The site on this MoaD/ThiS family protein posed a problem of mixed chemistry. Exposed aromatic and aliphatic side chains lay beside an arginine and a polar loop of glutamines and an aspartate, so an antibody Fv had to cover a greasy surface without stranding the charges next to it. All structures and binding effects described here were computed, and none was measured.

Target sequence: MIRVVLPAHLRRLARVASEVQLEVLGPITQRSVLDALEARYPVLCGTIRDHGMQRRRPFVRFFACQQDLSQELPDTPLPEAVATGAEPLVILGAMAGG

Starting Fv: VH: QVQLQESGPGLVKPSETLSLTCTVSGFSVSSYSNHWVRQAPGKGLEWLGVIATDRSTLYNTPFTSRLTISVDTSKNQFSLKLSSVTAADTAVYYCAREDHLYFSHWGQGTLVTVSS VL: EIVLTQSPDFQSVTPKEKVTITCRASQSVLIFLHWYQQKPDQSPKLLIKHASTLQSGIPSRFSGSGSGTDFTLTINSLEAEDAATYYCQQSFKLPWTFGQGTKLEIK

Folding the sequences together gives this model.
């Protein structure tokens, strides 16, 4: 199970109280985790990455294992600790109103 | 070497627009989120706003109606305009580059005094 | 908006002593809390990033700790050159905010 920490306004939008646990099949990447997140919580589509190009939205950051992953390519494998569920993927700074 | 340098008039009249430019070197201004921070004399640091790599901006709440941050990639500069200034806007203005959610590089700061 | 409250506002300290400065956030910022030093007439200088990571070139007498809402900057064996104002800053949520500052002076 992949653990994802959402910022407070996205937790309110998705109606979740704490971190989200996701089943992600195949390689564990930013893209595959976000695909699973958006499939489970469709209300989050467009809030973290844009609808068309699926680019990271302005001011959104990704962190895991005390590393800034925001500039990594979307298909780069996430750290093993994220893939095993030992550490969460943290999503920060998503814009309101998205 | 990464460097940022603020420039602009040191004296601005009340009700006019304060205009500053940050010239950066050692990196492309369009490759990082860049911020403005100010400090009134004898006071603490106040975050003003940011321009992201896609030119999106976000301003601190008190400044949303008066502040504009823009970028000129051909000159490797980003700029601040603050309209309708008062004496409360007298401060040292800093530009700063964001690295991994912190400010690793700051300009030297420029004092702007708002006075008749 | 996340309010950062530093303590103390001011401290007069003797060289060689251990100094502790705290920063409390009004809501969790996880580890996205940073410490800056500012000497008179200078720009701020990054000391500690992401709560506890020492910035390159900063003396090892500086350390940071904490997560969530409670953070500490520690100066072990204070030097005279450490007389400055210290700020915490959070980057967990926009708009980014600074603490009000802690001024250290040498006795």
């Amino acid at each position: 199970m992949i653990r994802v920490v959402l910022p407070a306004h996205l937790r309110r939008l998705a109606r979740v109280a704490s971190e989200v646990q996701l089943e992600v099949l195949g390689p564990i990447t930013q893209r595959s985790v976000l695909d699973a997140l958006e499939a489970r919580y469709p209300v989050l589509c467009g809030t973290i990455r844009d609808h068309g190009m699926q680019r990271r939205r302005p001011f959104v950051r990704f962190f895991a294992c005390q590393q800034d992953l925001s500039q990594e390519l979307p298909d780069t494998p996430l750290p093993e600790a994220v893939a095993t569920g030992a550490e969460p993927l943290v999503i920060l700074g998503a814009m309101a109103g998205g | 070497q990464v460097q940022l340098q603020e420039s602009g008039p040191g004296l601005v009249k009340p009700s006019e627009t304060l205009s500053l430019t940050c010239t950066v070197s050692g990196f492309s201004v369009s490759s990082y989120s860049n911020h403005w921070v100010r400090q009134a004399p004898g006071k603490g640091l106040e975050w003003l706003g940011v321009i992201a790599t896609d030119r999106s901006t976000l301003y601190n709440t008190p400044f949303t109606s008066r502040l504009t941050i823009s970028v000129d990639t051909s000159k490797n500069q980003f700029s601040l305009k603050l309209s309708s200034v008062t004496a409360a806007d007298t401060a040292v203005y800093y530009c700063a580059r964001e690295d991994h959610l912190y400010f690793s590089h700051w300009g030297q700061g420029t004092l702007v005094t708002v006075s008749s | 908006e996340i309010v950062l409250t530093q303590s103390p506002d001011f401290q007069s300290v003797t060289p060689k002593e251990k100094v502790t400065i705290t920063c409390r956030a009004s809501q969790s910022v996880l580890i996205f809390l940073h410490w800056y030093q500012q000497k008179p007439d200078q720009s701020p200088k990054l000391l500690i990033k992401h709560a506890s990571t020492l910035q390159s070139g900063i003396p090892s007498r500086f350390s940071g700790s904490g997560s969530g809402t409670d953070f500490t900057l520690t100066i072990n064996s204070l030097e005279a050159e450490d007389a400055a104002t210290y700020y915490c800053q959070q980057s967990f949520k926009l708009p980014w905010t600074f603490g009000q500052g802690t001024k250290l002076e040498i006795k």

Numbering ran sequentially along each chain, with no antibody scheme applied. At the start, heavy-chain V50, A52, S56 and L58 joined light-chain L94 around target F59. Heavy-chain E98 formed a salt bridge with target R61, and light-chain F32 covered a hydrophobic patch on the target's strands. This design was the first incumbent, the best so far, from which each variant was made.

Trial 1 combined heavy-chain L58F and light-chain L94F, replacing leucines that both rested on target F59. Set against the incumbent, the variant was predicted to be a weaker binder. No reliable pose emerged. The added rings may have crowded target F59, although their effects could not be separated.

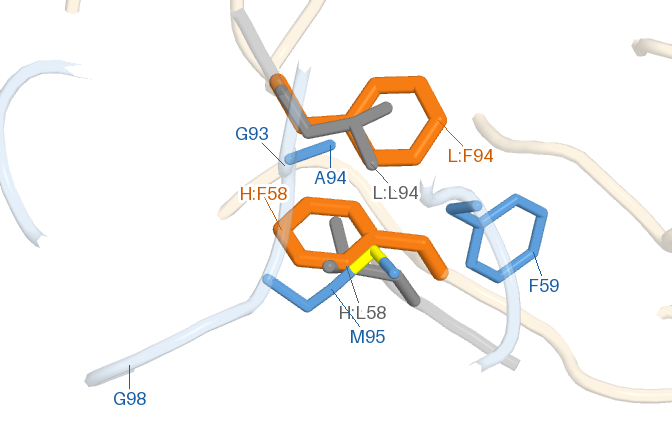
Light-chain L94F and heavy-chain L58F near target F59, A94 and M95, with old side chains in gray, new ones in orange and target residues in blue. Dashes in these pictures mark polar contacts in a single prediction; a bond that most other predictions lack is treated as absent in the text.

Trial 2 paired heavy-chain A52G with light-chain L94Y. Both original residues contacted target F59. For this variant, predicted binding improved, and it became the incumbent. The glycine hardly reached target F59, while the tyrosine kept that contact and extended to target G93 and A94. Either the wider coverage or the space and backbone freedom of glycine could have helped.

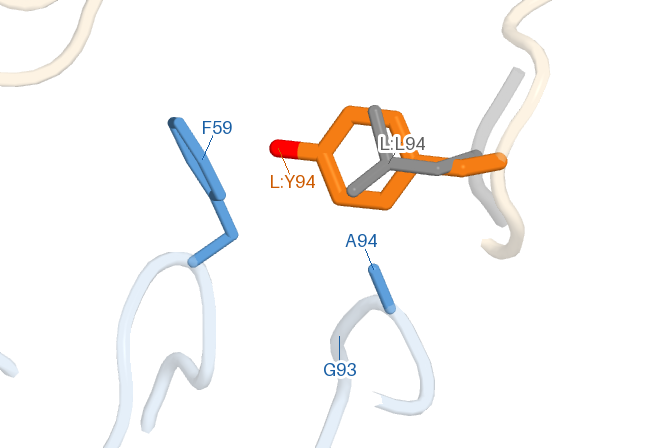
Light-chain L94Y with target F59, G93 and A94.

Trial 3 introduced heavy-chain I51A and L101W. The isoleucine had only grazed target F59, whereas the leucine lay against target R61 and F63. The binder bearing both was predicted to stick far worse than the incumbent, and its placement was uncertain. The indole may have been too bulky, or shortening the isoleucine may have removed support for CDR-H2.

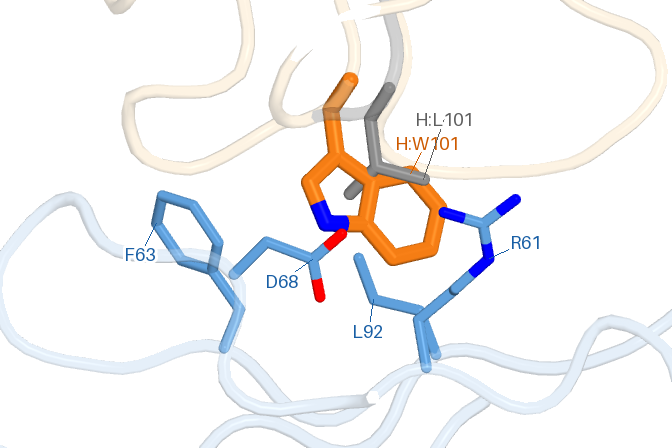
Heavy-chain L101W with target R61, F63, D68 and L92.

Trial 4 tested light-chain F92S, in CDR-L3, where the phenylalanine had leaned on target L92. Set against the incumbent, this variant was a far stronger binder in the prediction and was carried forward. The serine only brushed target L92 and G93, but contacts changed elsewhere. Heavy-chain T53 gained target Q71, heavy-chain H100 moved its packing from target D68 to Q67, and light-chain Y94 lost target A94. Heavy-chain E98 also came near target D68, a potentially repulsive pairing. Removing the ring probably let the Fv settle into a better overall fit, worth more than the hydrophobic contact given up.

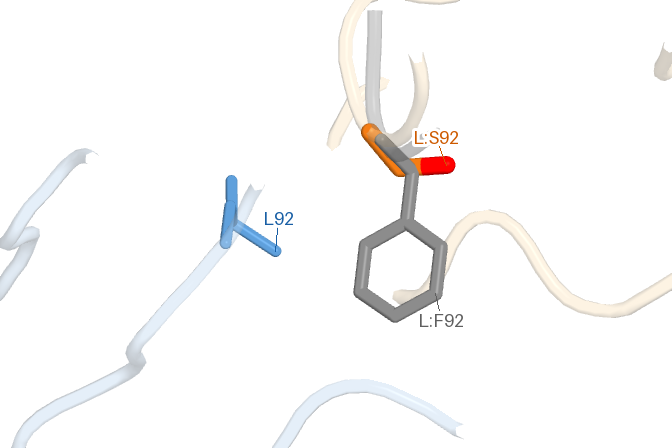
Light-chain F92S beside target L92.

Trial 5 made heavy-chain S28P, at a CDR-H1 position with no persistent target contact. Predicted binding remained essentially unchanged, and the mutation was not kept. Proline did not engage the target either, and the loop apparently tolerated its backbone restriction without benefit.

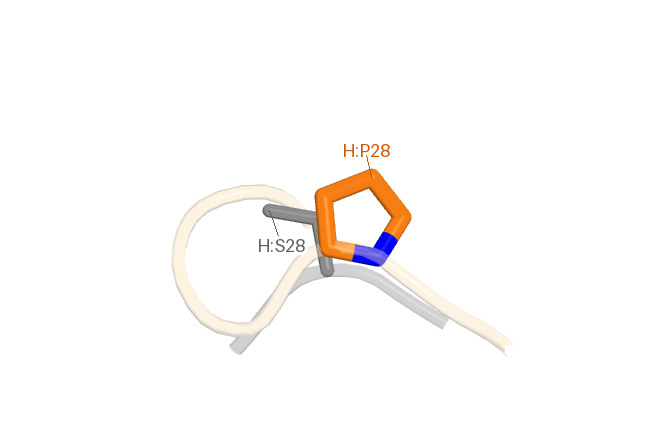
Heavy-chain S28P, with no target residue near enough to draw.

Trial 6 examined light-chain F32L, in CDR-L1, where the ring had spanned target F63, V90 and L92. The binder bearing leucine was expected to hold the target far less well than the incumbent. Leucine retained target F63 and L92 but lost V90. Heavy-chain T53 left target Q71, and heavy-chain H100 lost target Q67 and a hydrogen bond to the backbone of target D68, packing against that aspartate instead. Light-chain I31 picked up target Q66. A broad, flat side chain seemed necessary both to cover the patch and to keep the rest of the interface aligned.

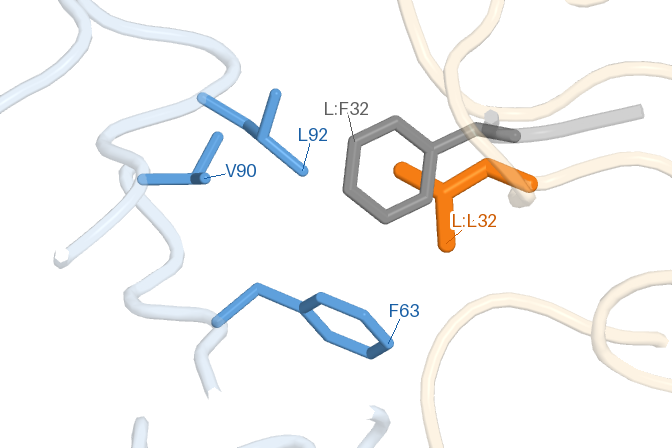
Light-chain F32L with target F63, V90 and L92.

Trial 7 made light-chain S92H, replacing the serine that skimmed target L92 and G93. Compared with the incumbent, the variant was computed to be a far weaker binder. The histidine hydrogen-bonded to target H51 through both backbone and side chain, but the pose shifted and heavy-chain T53 lost target Q71. Returning a ring to this position probably displaced the Fv, at a cost the new hydrogen bonds did not repay.

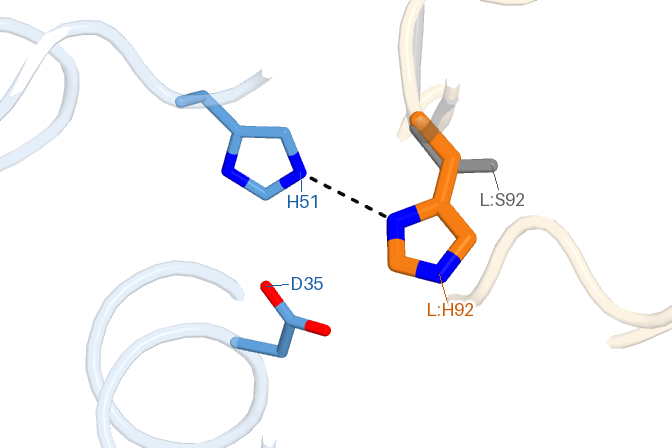
Light-chain S92H near target D35 and H51, with the old binder laid onto the new pose.

Trial 8 joined light-chain F32M and W96R. The phenylalanine had covered target F63, V90 and L92, and the tryptophan had just reached target R61. Predicted binding deteriorated sharply, with no dependable pose. Flexible methionine may have been a poor substitute for the ring, and the new arginine may have repelled target R61.

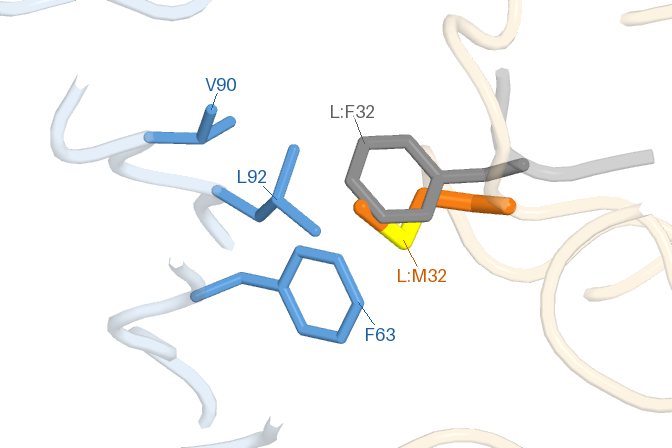
Light-chain F32M with target F63, V90 and L92.

Trial 9 tested heavy-chain H100Y, in CDR-H3. The histidine had lain against target Q67 and hydrogen-bonded to the backbone of target D68. The binder bearing tyrosine was predicted to stick far worse than the incumbent and could not be placed with confidence. Tyrosine carries its polar group farther out, which plausibly made it too long to preserve that bond.

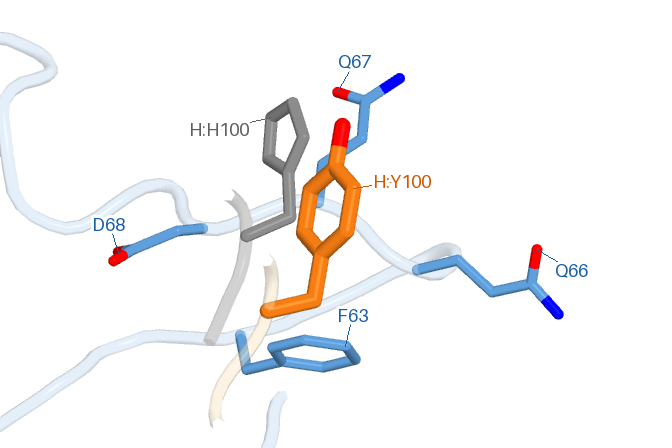
Heavy-chain H100Y with target F63, Q66, Q67 and D68.

Trial 10 combined heavy-chain E98A and light-chain Y94F. The glutamate had formed the salt bridge to target R61 while sitting near target D68. The tyrosine contacted target F59 and, in this incumbent, also hydrogen-bonded to target R61. Set against the incumbent, the variant was a far weaker predicted binder, without a trustworthy pose. Together the mutations removed a carboxylate and a hydroxyl that had both served the arginine, which probably outweighed any relief of repulsion from the aspartate.

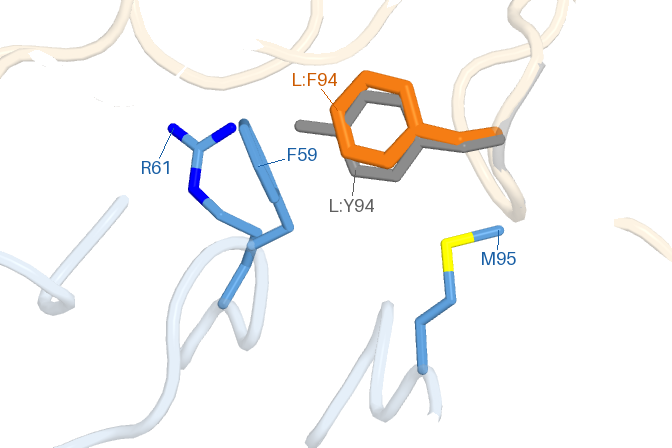
Light-chain Y94F near target F59, R61 and M95, with the variant laid onto the earlier design's pose.

Trial 11 paired heavy-chain L58I with light-chain L30M. The first leucine had rested on target F59, and the second lay at the fringe of target V5, V90 and L92. Modelled binding deteriorated greatly. Isoleucine still met target F59, and methionine reached target V90. Heavy-chain D54 gained target P58, heavy-chain H100 traded target Q67 for further contact with D68, and heavy-chain T53 lost target Q71. This mixture of gains and losses did not clearly explain so large a decline.

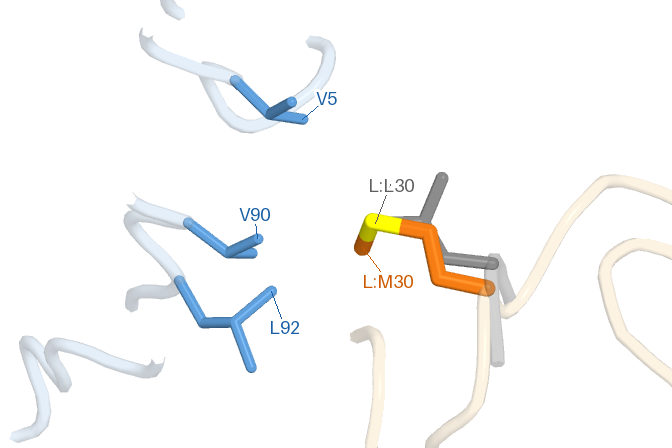
Light-chain L30M with target V5, V90 and L92.

Trial 12 made heavy-chain L58Y alone, at the CDR-H2 leucine adjoining target F59. The binder bearing it was expected to stick worse than the incumbent. Tyrosine kept the same partner, so the contacts offered no explanation. Leucine's shape may simply have fitted better, a reading consistent with the paired trials that put phenylalanine or isoleucine here.

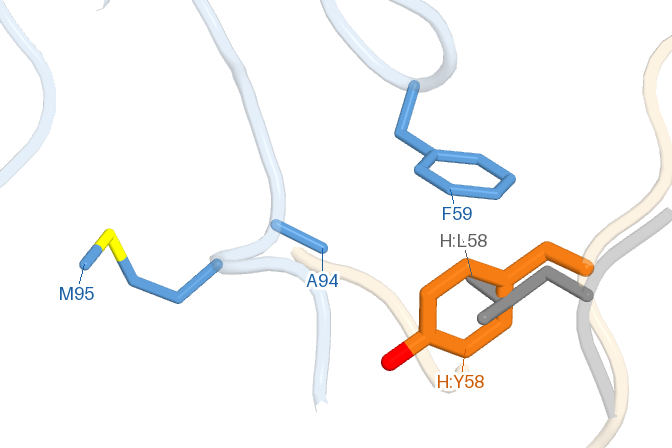
Heavy-chain L58Y with target F59, A94 and M95.

Trial 13 tested light-chain F32Y, adding a hydroxyl to the ring that covered target F63, V90 and L92. Against the incumbent, the variant was computed to be a far weaker binder, and its pose was unresolved. Burying a hydroxyl among nonpolar side chains may have cost hydration without supplying a partner. Together with the leucine and methionine variants, this suggested a need for a side chain both aromatic and nonpolar.

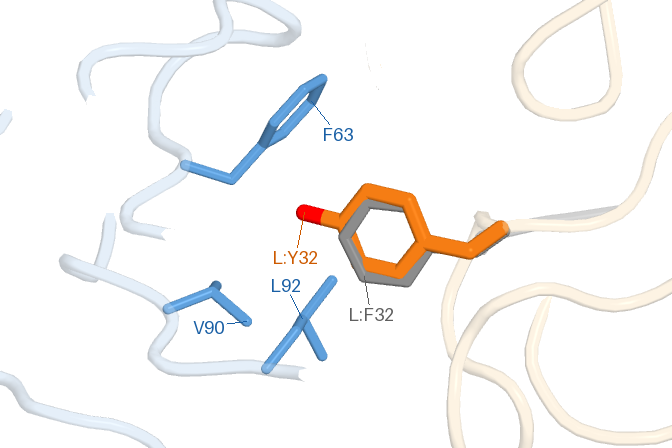
Light-chain F32Y with target F63, V90 and L92.

Trial 14 introduced heavy-chain S33W and L101Y. The serine had made no lasting target contact, and the leucine had met target R61 and F63. For this variant, predicted binding fell steeply. Yet the tryptophan reached target F59, R61 and Q71, and the tyrosine added target D68 and L92 to the leucine's partners. The extra contacts did not account for the result, though crowding or burial of charge around target R61 and D68 was a possible cause.

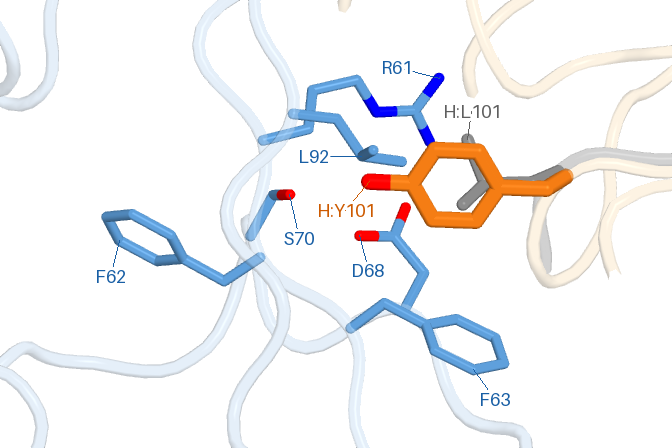
Heavy-chain L101Y with target R61, F63, D68 and L92.

Trial 15 combined heavy-chain H100N with light-chain Y94L, a return to the starting leucine. The histidine had engaged target Q67 and the backbone of target D68, while the tyrosine contacted target F59 and hydrogen-bonded to target R61. The binder bearing both was predicted to stick better than the incumbent and replaced it. Asparagine preserved the histidine's packing and backbone hydrogen bond, and leucine kept target F59 while giving up the bond to R61. A compact amide may have suited the polar loop better, but neither mutation was tested alone. The tyrosine's hydrogen bond was evidently dispensable in this setting.

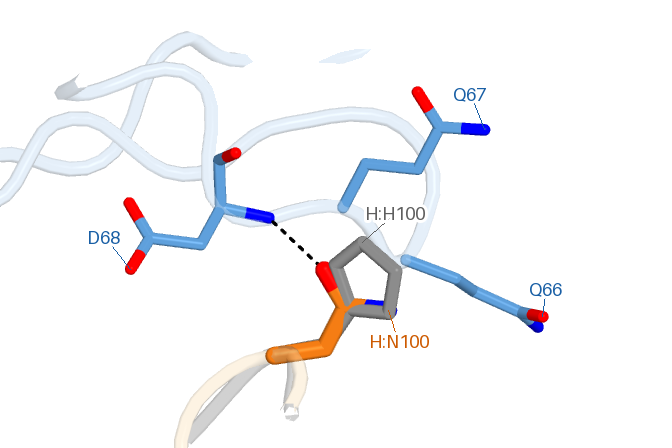
Heavy-chain H100N with target Q66, Q67 and D68.

Trial 16 paired heavy-chain D54L with light-chain S92Y. The aspartate had made only glancing contact with target P58, as had the serine with target L92. Set against the new incumbent, the variant was a far weaker predicted binder and yielded no convincing pose. This agreed with the earlier results for rings at light-chain position 92, although replacing the charged aspartate with leucine could also have contributed.

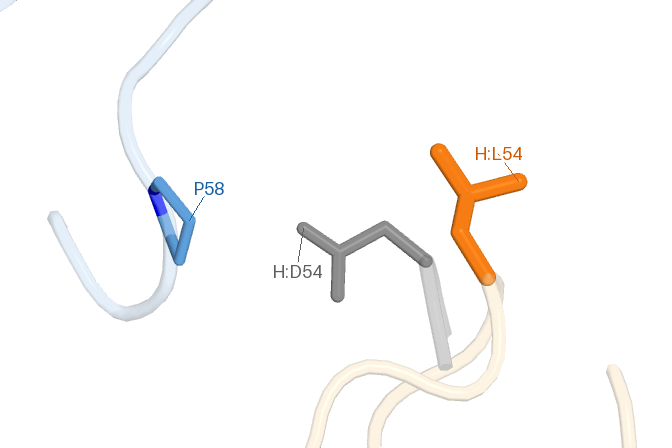
Heavy-chain D54L near target P58, with the variant laid onto the earlier design's pose.

Trial 17 made light-chain L30F and I31L. The leucine had skirted target V5, V90 and L92, and the isoleucine had grazed target F63. Computed binding deteriorated. The new phenylalanine settled against target V90, while the new leucine held no regular contact. These small changes left the cause unclear, though reshaping CDR-L1 may have disturbed the neighboring light-chain F32.

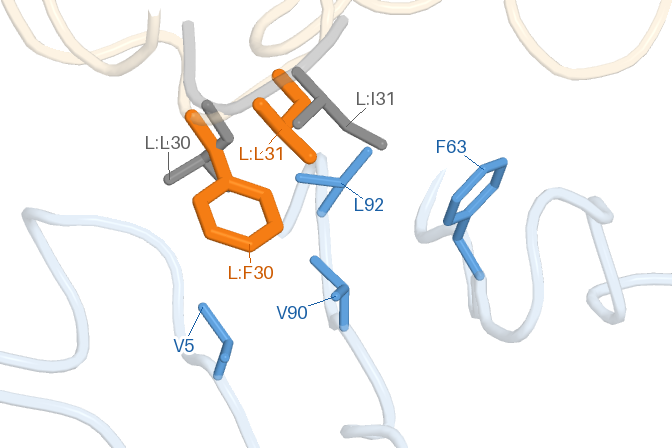
Light-chain L30F and I31L with target V5, F63, V90 and L92.

The best design overall came from trial 15. It carried heavy-chain A52G and H100N and light-chain F92S, with light-chain L94 restored. It was predicted to bind far better than the start, with a confidently modelled interface. Of the retained mutations, only light-chain F92S had shown its benefit in isolation.

Final Fv: VH: QVQLQESGPGLVKPSETLSLTCTVSGFSVSSYSNHWVRQAPGKGLEWLGVIGTDRSTLYNTPFTSRLTISVDTSKNQFSLKLSSVTAADTAVYYCAREDNLYFSHWGQGTLVTVSS VL: EIVLTQSPDFQSVTPKEKVTITCRASQSVLIFLHWYQQKPDQSPKLLIKHASTLQSGIPSRFSGSGSGTDFTLTINSLEAEDAATYYCQQSSKLPWTFGQGTKLEIK

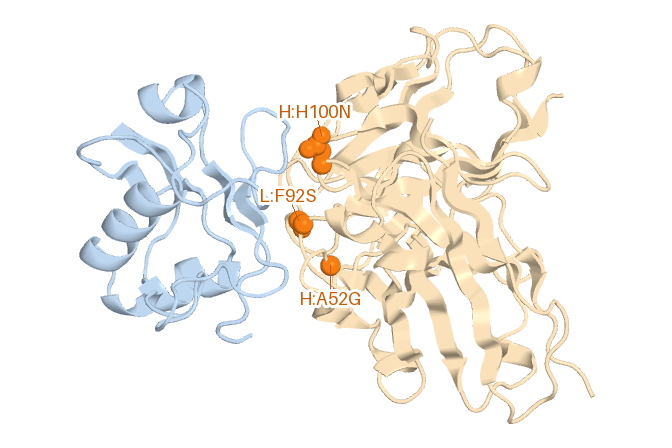
The whole final complex, with the target in pale blue, the binder in pale orange and side chains that differ from the start as orange spheres.

For this target, the predictions favored closely fitted nonpolar side chains on both hydrophobic patches. Target F59 was held by heavy-chain V50, S56 and L58 and light-chain L94. Target F63, V90 and L92 called for phenylalanine at light-chain position 32, with light-chain H50 and heavy-chain L101 helping to cover target F63. On the polar side, the favored arrangement kept acidic heavy-chain E98 opposite target R61, a compact hydrogen-bonding residue at heavy-chain position 100 against the backbone of target D68, and heavy-chain T53 bonded to target Q71.

The predictions also favored a small residue, serine, at light-chain position 92. They disfavored rings there, tyrosine at heavy-chain positions 58 and 100, and every replacement tried for light-chain F32. Paired mutations argued more tentatively against enlarging heavy-chain L101 or removing the salt bridge. Added contacts often accompanied weaker predicted binding, so the fit of the whole interface appeared to matter more than how much any one side chain touched.